# Shaping an antibody against a YTH domain

Our target was the YTH domain of Drosophila YTH domain-containing protein 1, a reader of methylated adenosine in RNA. The site consisted mostly of loops, with a mixture of hydrophobic, polar and charged side chains.

Here is the target: TRFFLIKSNNSDNVQLSKNKSVWATLPQNDANLNQAFKEARNVLLIFSVNESGKFAGFARMAAPSRRDIPQVAWVLPPSISPKALGGVIELDWICRKELSFNATLHLHNTWNEGKPVKIGRDGQEIEPKIGGELCRLF

And here is the starting antibody Fv: VH: QVQLVQSGAEVKKPGSSVKVSCKASGYTFTDFNLSWVRQAPGQGLEWIGGIRTDDGKTNYNAKFQGRVTITVDKSTTTAYMELSSLRSEDTAVYFCARILDLFDHYFLDVWGQGTTVTVSS VL: DIQMTQSPSSLSASVGDRVTITCKASQSIGFNLAWYQQKPGKAPKFLIYAASVLASGVPDRFSGSGSGTDFTLTISSLQPEDFATYFCQQDTGNGFTFGQGTKLEIK

Co-folded model of the target and the binder:
Amino acid sequence: TRFFLIKSNNSDNVQLSKNKSVWATLPQNDANLNQAFKEARNVLLIFSVNESGKFAGFARMAAPSRRDIPQVAWVLPPSISPKALGGVIELDWICRKELSFNATLHLHNTWNEGKPVKIGRDGQEIEPKIGGELCRLF
Amino acid sequence: QVQLVQSGAEVKKPGSSVKVSCKASGYTFTDFNLSWVRQAPGQGLEWIGGIRTDDGKTNYNAKFQGRVTITVDKSTTTAYMELSSLRSEDTAVYFCARILDLFDHYFLDVWGQGTTVTVSS
Amino acid sequence: DIQMTQSPSSLSASVGDRVTITCKASQSIGFNLAWYQQKPGKAPKFLIYAASVLASGVPDRFSGSGSGTDFTLTISSLQPEDFATYFCQQDTGNGFTFGQGTKLEIK
Repeated sequence: TRFFLIKSNNSDNVQLSKNKSVWATLPQNDANLNQAFKEARNVLLIFSVNESGKFAGFARMAAPSRRDIPQVAWVLPPSISPKALGGVIELDWICRKELSFNATLHLHNTWNEGKPVKIGRDGQEIEPKIGGELCRLF
Repeated sequence: QVQLVQSGAEVKKPGSSVKVSCKASGYTFTDFNLSWVRQAPGQGLEWIGGIRTDDGKTNYNAKFQGRVTITVDKSTTTAYMELSSLRSEDTAVYFCARILDLFDHYFLDVWGQGTTVTVSS
Repeated sequence: DIQMTQSPSSLSASVGDRVTITCKASQSIGFNLAWYQQKPGKAPKFLIYAASVLASGVPDRFSGSGSGTDFTLTISSLQPEDFATYFCQQDTGNGFTFGQGTKLEIK
């Protein structure tokens, strides 16, 4: 199982994801997740809204991203076209509960220079032992 | 319409200070952070510092630490950059720019028109 | 500190030419790279972010690619309005670092 940190600029997009069971990210991140999906039995996406101090839940990639269905109406800045996103990533939401970063300070991601697991950019892979421990804390 | 409008050109003597304003309009001011960037004649872009518009927390390039103060006034949706102890090498065009964060990729999507600051004897 | 090095520092080209400008980071930055276009006397214009994603309103003749340390900006068929200076930019988490610029001139 592989684990990835997913960062969102706002809670509205995470709620849309929970309601519609889809996600979308930038093309290079999309490609990286699709490759991970080919290589692992499960790919788990662990969500956090920027500046929230907490994780927003986690979901499993259900399939490689696809471009043959329309994007959800994501809340995006006007300077960014929805056409700039990668494909639609179908998800199985496993946990919709929040988890405070304060409960995770003992977990360090060796694949991110040993930094606390709460620290990372969108698409940061989490070392599988640490990723498993993080998911169990929800 | 999203706009950043800066104060006019300044001519200053060495040793003095300059304060440049940047008025934001067309968006919710506290939703985006702001950055200041300068460009000396014929040169590239140099980041000076930035400010969080919601709480006023600043982050400065070490080169300018101690000489620069960036502030915001939420009631007028205006940011300010003050640079003290001016030298001739501070002659440049000073830009404010809005910081956009999308999927943890940070970039400057809207720029002010620039303010020319000339430091001469 | 992460240093961004552009090459060439300048080049001359004709309308209709394909040009490639490169940007190299001193250490891996993933795909955290933006490109800006600047015309004389004007503010920089946001062009590309995340290495390859065009800003709204940017013509399709512009493209970006790369990840890690090596990035390119390509203009597939130059137009008169494309003669400008181009800057790459990465964020350090604590601020921004720009390449020194590439001036693209008409031949």

Every structure and outcome I describe was predicted by a model, and none was measured. Numbering is sequential along each chain. Antibody residues carry VH or VL, and all others belong to the target.

## The CDR3 loops and their neighbours

The first trial paired VH Phe32Tyr with VH Asp101Ile, and my reading of the prediction was that they strengthened binding. VH Phe32 had no steady contact, whereas the tyrosine lay against target Pro77 and Pro78. VH Asp101 had hydrogen-bonded to Asn50 and, through its backbone, to Asn9; the isoleucine packed against Asn9 instead. The added packing may have helped, though neither mutation could be credited alone. Both were carried forward.

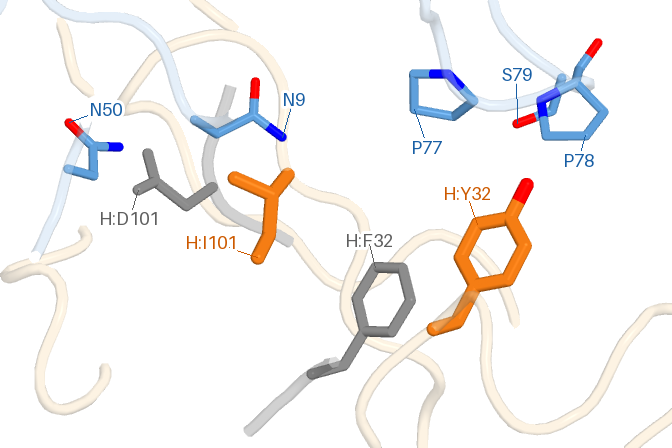
VH Asp101Ile and VH Phe32Tyr, with old side chains gray, new ones orange, and target Asn9, Asn50, Pro77 and Pro78 blue. These views use one predicted model apiece and draw its polar contacts as dashes; the description keeps to bonds found in a majority of the models.

By the model's reckoning, the VL Asp91Glu variant was about as good a binder as the best design so far. Either acid formed a salt bridge and a backbone hydrogen bond with target Arg121, so the extra length apparently offered little. The aspartate stayed.

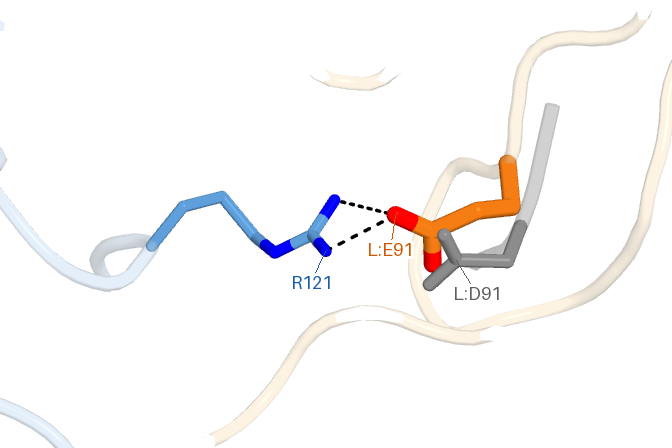
VL Asp91Glu beside target Arg121.

Grafting VL Phe31Asn onto the best design so far greatly loosened its predicted grip. This CDR-L1 phenylalanine had rested against target Leu26, Gln28 and Asn29. With asparagine, the model could not place the antibody reliably, perhaps because a small polar group could not cover that surface. The mutation was dropped.

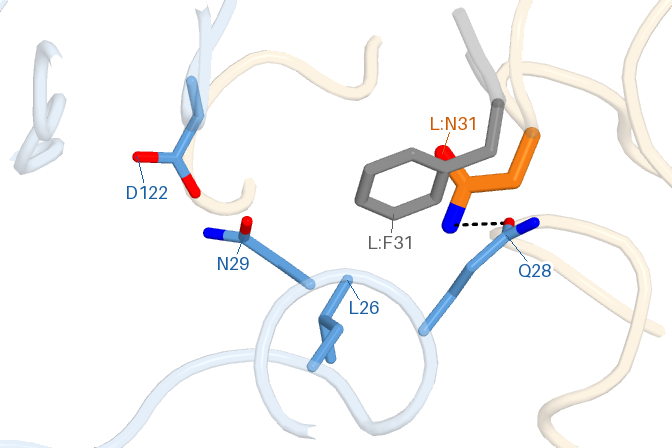
VL Phe31Asn with target Leu26, Gln28 and Asn29.

The computed outcome of VH Phe103Tyr, VH Asp104Gln and VL Tyr49Ile was no real change in binding. VH Tyr103 kept the phenylalanine's contacts with target Trp23, Ala24, Thr25, Leu26 and Leu85, adding a hydrogen bond to the Ala24 backbone. VH Gln104 gave up a salt bridge to Arg121, but removed a negative charge beside Asp122 and hydrogen-bonded to Asn50. In the framework, VL Ile49 touched Ile80 as the tyrosine had. Gains and losses may have cancelled, and none of the three was kept.

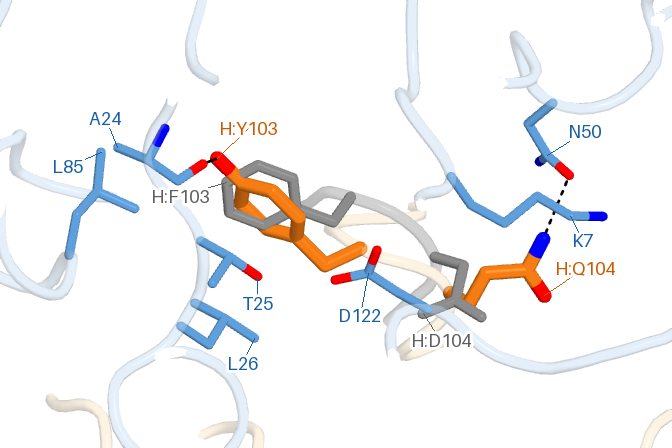
VH Phe103Tyr and VH Asp104Gln among target Ala24, Leu26, Asn50 and Asp122.

Upon mutation to VH Leu100Trp and VL Thr92Tyr, the complex was predicted to form less readily. VH Leu100 had bridged target Pro77 and Ile80, while the tryptophan met Leu76 and Pro77. VL Tyr92 packed against Arg121, which the threonine had only grazed. Elsewhere, VH Phe103 lost its backbone hydrogen bond to Asn50, so the added bulk may have unsettled CDR-H3. Both were discarded.

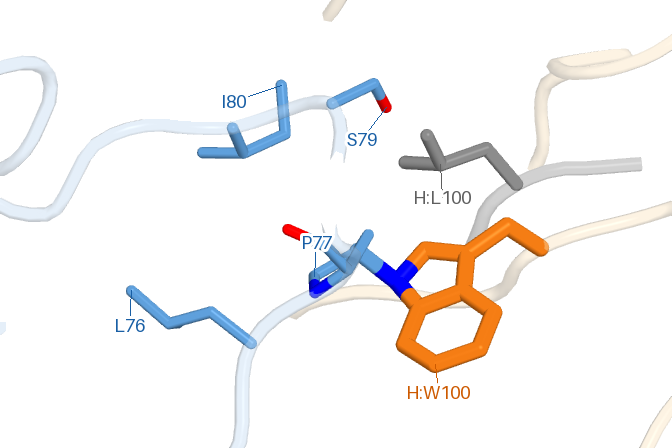
VH Leu100Trp near target Leu76, Pro77 and Ile80.

## The surface around target Leu26

Next came VL Phe31Ser, which, going by the prediction, weakened binding severely. With the ring that had covered target Leu26, Gln28 and Asn29 gone, no trustworthy complex emerged. As with asparagine, I suspect the side chain was too small and polar. The phenylalanine remained.

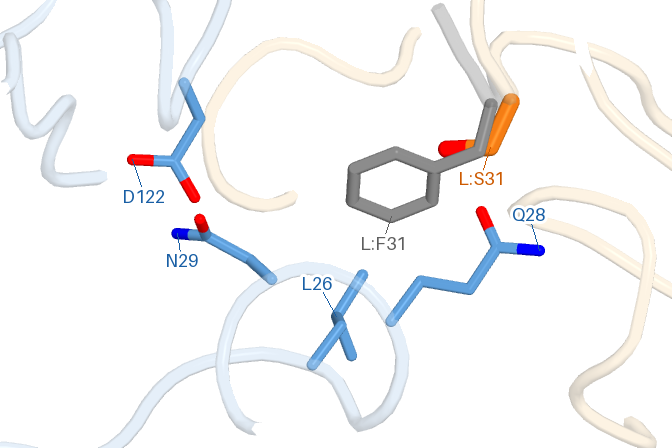
VL Phe31Ser with target Leu26, Gln28 and Asn29.

The model judged the variant with VH Leu100Val, VH Phe103His and VH Asp104Gly a far weaker binder than the best design so far. The original residues had respectively engaged target Pro77 and Ile80, the patch around Trp23 and Leu26, and Arg121 and Asp122. Smaller or more polar replacements plausibly undermined that packing, but without a dependable structure I could not divide the blame. None was retained.

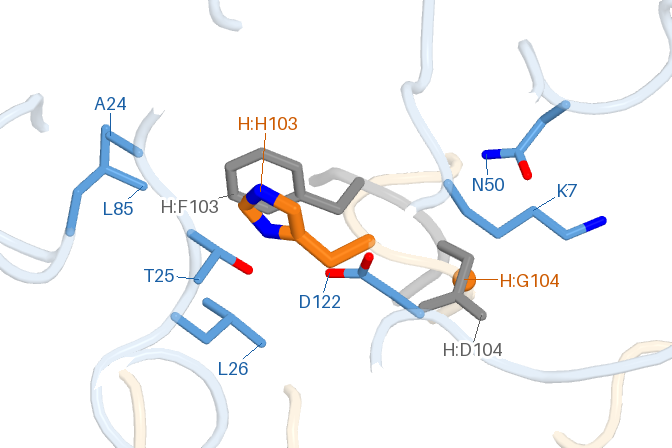
VH Phe103His and VH Asp104Gly among target Lys7, Leu26, Leu85 and Asp122.

Putting VL Phe31Tyr into the best design so far probably loosened its modelled grip. Tyrosine met the same target residues, Leu26, Gln28 and Asn29, so its contacts did not explain the result. The hydroxyl may have been slightly unwelcome there, and the mutation was set aside.

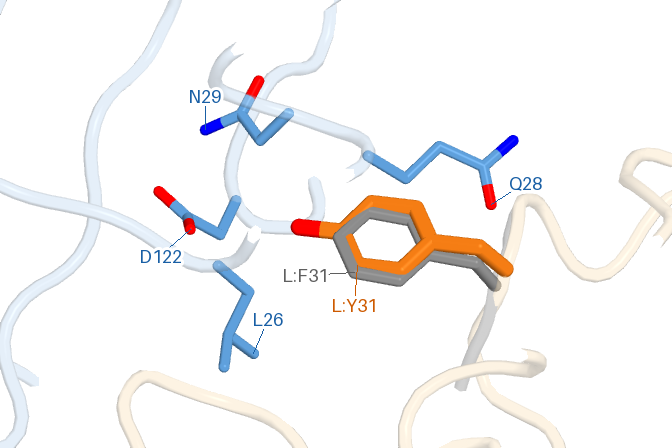
VL Phe31Tyr with target Leu26, Gln28 and Asn29.

## The CDR1 loops and CDR-H3

The predicted outcome of VH Asn33Arg was a gain in binding. The asparagine, in CDR-H1, had made no lasting contact, while arginine formed a salt bridge with target Glu51. Its length and positive charge presumably let it reach and complement that acid. It joined the best design so far.

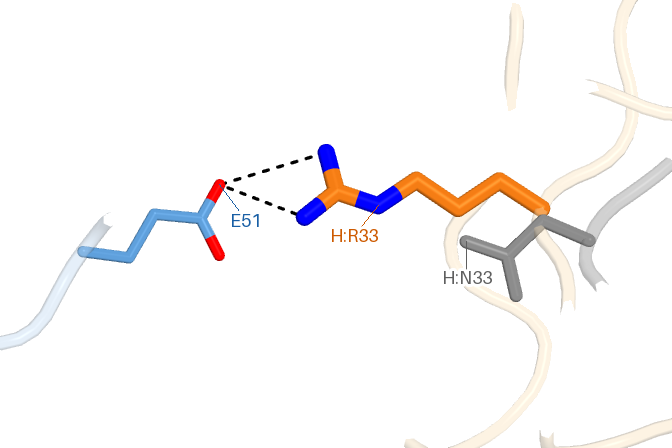
VH Asn33Arg beside target Glu51.

With VH Leu34Met, VH His105Ile and VL Phe31Asn, the complex was expected to form far less readily. VH Leu34 had no regular target partner, VH His105 had touched Leu26, and VL Phe31 had covered Leu26, Gln28 and Asn29. The model found no convincing arrangement for the variant. VL Phe31Asn had done comparable damage alone, so this said little about the other two. All were dropped.

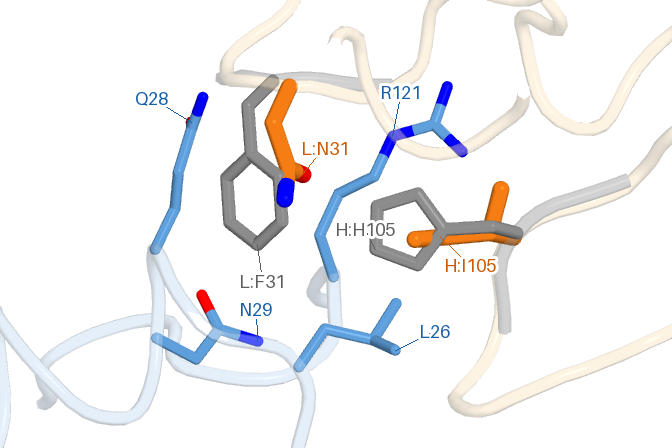
VL Phe31Asn and VH His105Ile near target Leu26, Gln28, Asn29 and Arg121.

For VH Tyr32Val with VH Phe103Ser, I took the prediction to mean much weaker binding. By then VH Tyr32 only brushed target Pro77 and Pro78, whereas VH Phe103 lay against Trp23 through Leu26 and Leu85. Losing the latter seemed the likelier cause, although the mutations were not separated and the new placement was uncertain. Neither was kept.

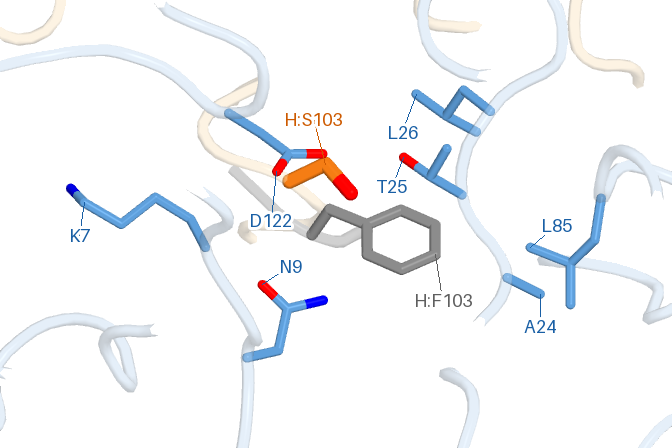
VH Phe103Ser among target Ala24, Thr25, Leu26 and Leu85.

By the model's estimate, the VL Gly30His variant was a stronger binder than the best design so far. Glycine had offered no steady contact. Histidine packed against target Arg121 and Gly123 and hydrogen-bonded to the Asp122 backbone, suggesting that a ring with polar nitrogens suited this loop. It was carried forward.

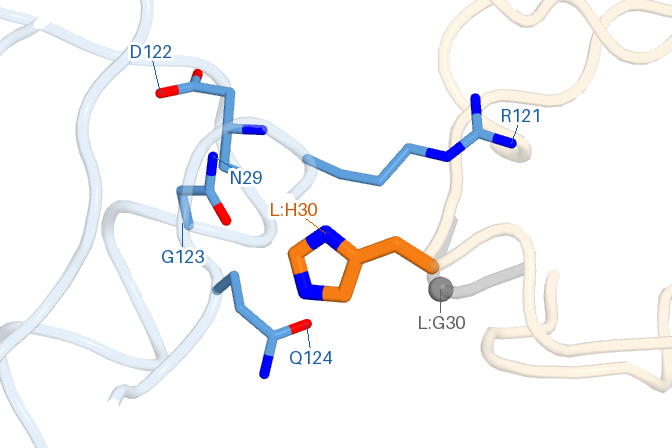
VL Gly30His beside target Arg121, Asp122 and Gly123.

## CDR-H3 and the VL loops

Grafting VH Ile101Val, VH Phe103Leu and VH His105Val onto that design left its predicted grip about the same. VH Val101 still touched target Asn9, and VH Val105 still touched Leu26. VH Leu103 kept Trp23, Thr25 and Leu26, lost Ala24 and Leu85, and gained backbone hydrogen bonding to Asn9. In this company, a sizeable aliphatic side chain could apparently stand in for the ring. The trio was not adopted.

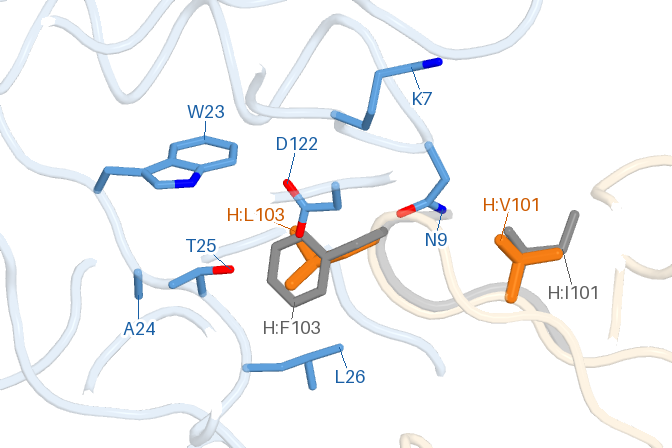
VH Phe103Leu and VH Ile101Val near target Asn9, Trp23, Thr25 and Leu26.

The modelled outcome of VH Tyr106Trp, VL Val53Leu and VL Gly95Arg was a slight gain in binding. VL Leu53 settled against target Pro27, which valine had scarcely reached. VH Trp106 only skimmed Glu51, much like the tyrosine, and neither glycine nor arginine at VL 95 made steady contact. Meanwhile, VH Arg52 lost its salt bridge to Glu51. The leucine's reach was a plausible but untested explanation, and all three were kept.

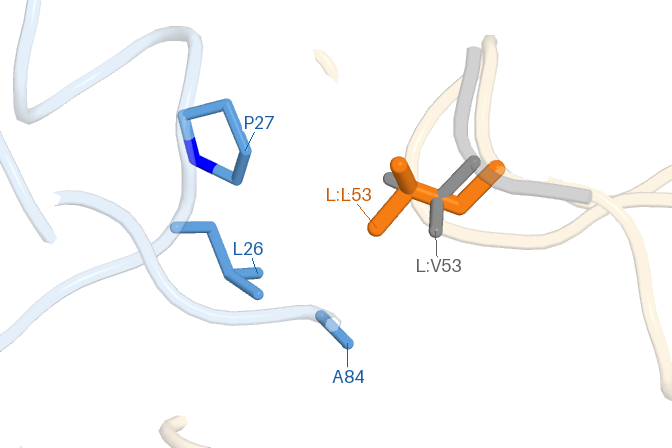
VL Val53Leu near target Leu26, Pro27 and Ala84.

Upon introducing VH Leu102Met, VL Phe31His and VL Gln90Glu, the complex was computed to form far less readily. VH Met102 kept target Ile80 but exchanged Leu26 for Leu76. VL His31 held only Gln28, losing Leu26 and Asn29, and VL Glu90 lost the glutamine's faint touch on Arg121. Thinner packing around Leu26 may have been responsible, though no single mutation was isolated. All were discarded.

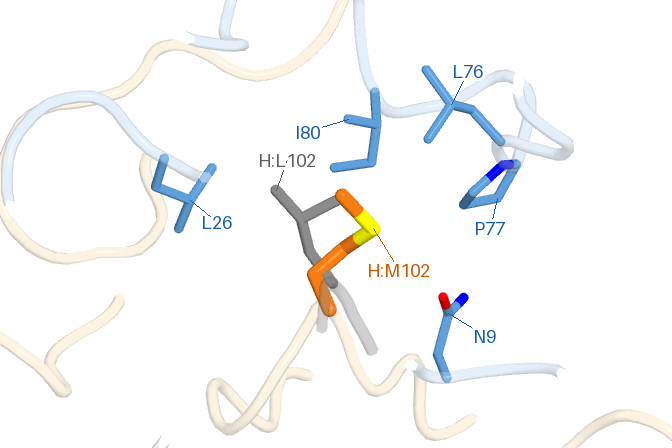
VH Leu102Met among target Leu26, Leu76 and Ile80.

## The whole interface

The best design overall carried VH Phe32Tyr, VH Asn33Arg, VH Asp101Ile, VH Tyr106Trp, VL Gly30His, VL Val53Leu and VL Gly95Arg. It was predicted to bind far better than the starting design, with a confidently modelled interface.

Here is its sequence: VH: QVQLVQSGAEVKKPGSSVKVSCKASGYTFTDYRLSWVRQAPGQGLEWIGGIRTDDGKTNYNAKFQGRVTITVDKSTTTAYMELSSLRSEDTAVYFCARILILFDHWFLDVWGQGTTVTVSS VL: DIQMTQSPSSLSASVGDRVTITCKASQSIHFNLAWYQQKPGKAPKFLIYAASLLASGVPDRFSGSGSGTDFTLTISSLQPEDFATYFCQQDTGNRFTFGQGTKLEIK

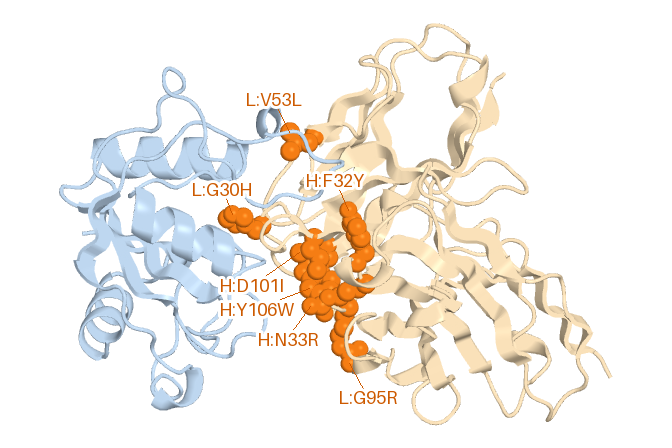
The final complex, with the target pale blue, the antibody pale orange and the side chains that differ from the start as orange spheres.

So what did this target want? The predictions favored hydrophobic cover around target Leu26, especially phenylalanine at VL 31, where even tyrosine was probably worse. At VH 103 they favored a large, mostly nonpolar side chain, with tyrosine and leucine tolerated in combinations. Leucines at VH 100 and VH 102 covered target Ile80, while either acid at VL 91 served beside Arg121.

Around that core, the predictions favored arginine at VH 33 facing target Glu51 and histidine at VL 30 against the Arg121 loop. Isoleucine at VH 101 and leucine at VL 53 had support only as parts of groups. The model argued most clearly against small or polar residues at VL 31 and, from combined mutations alone, against serine or histidine at VH 103 and tryptophan at VH 100.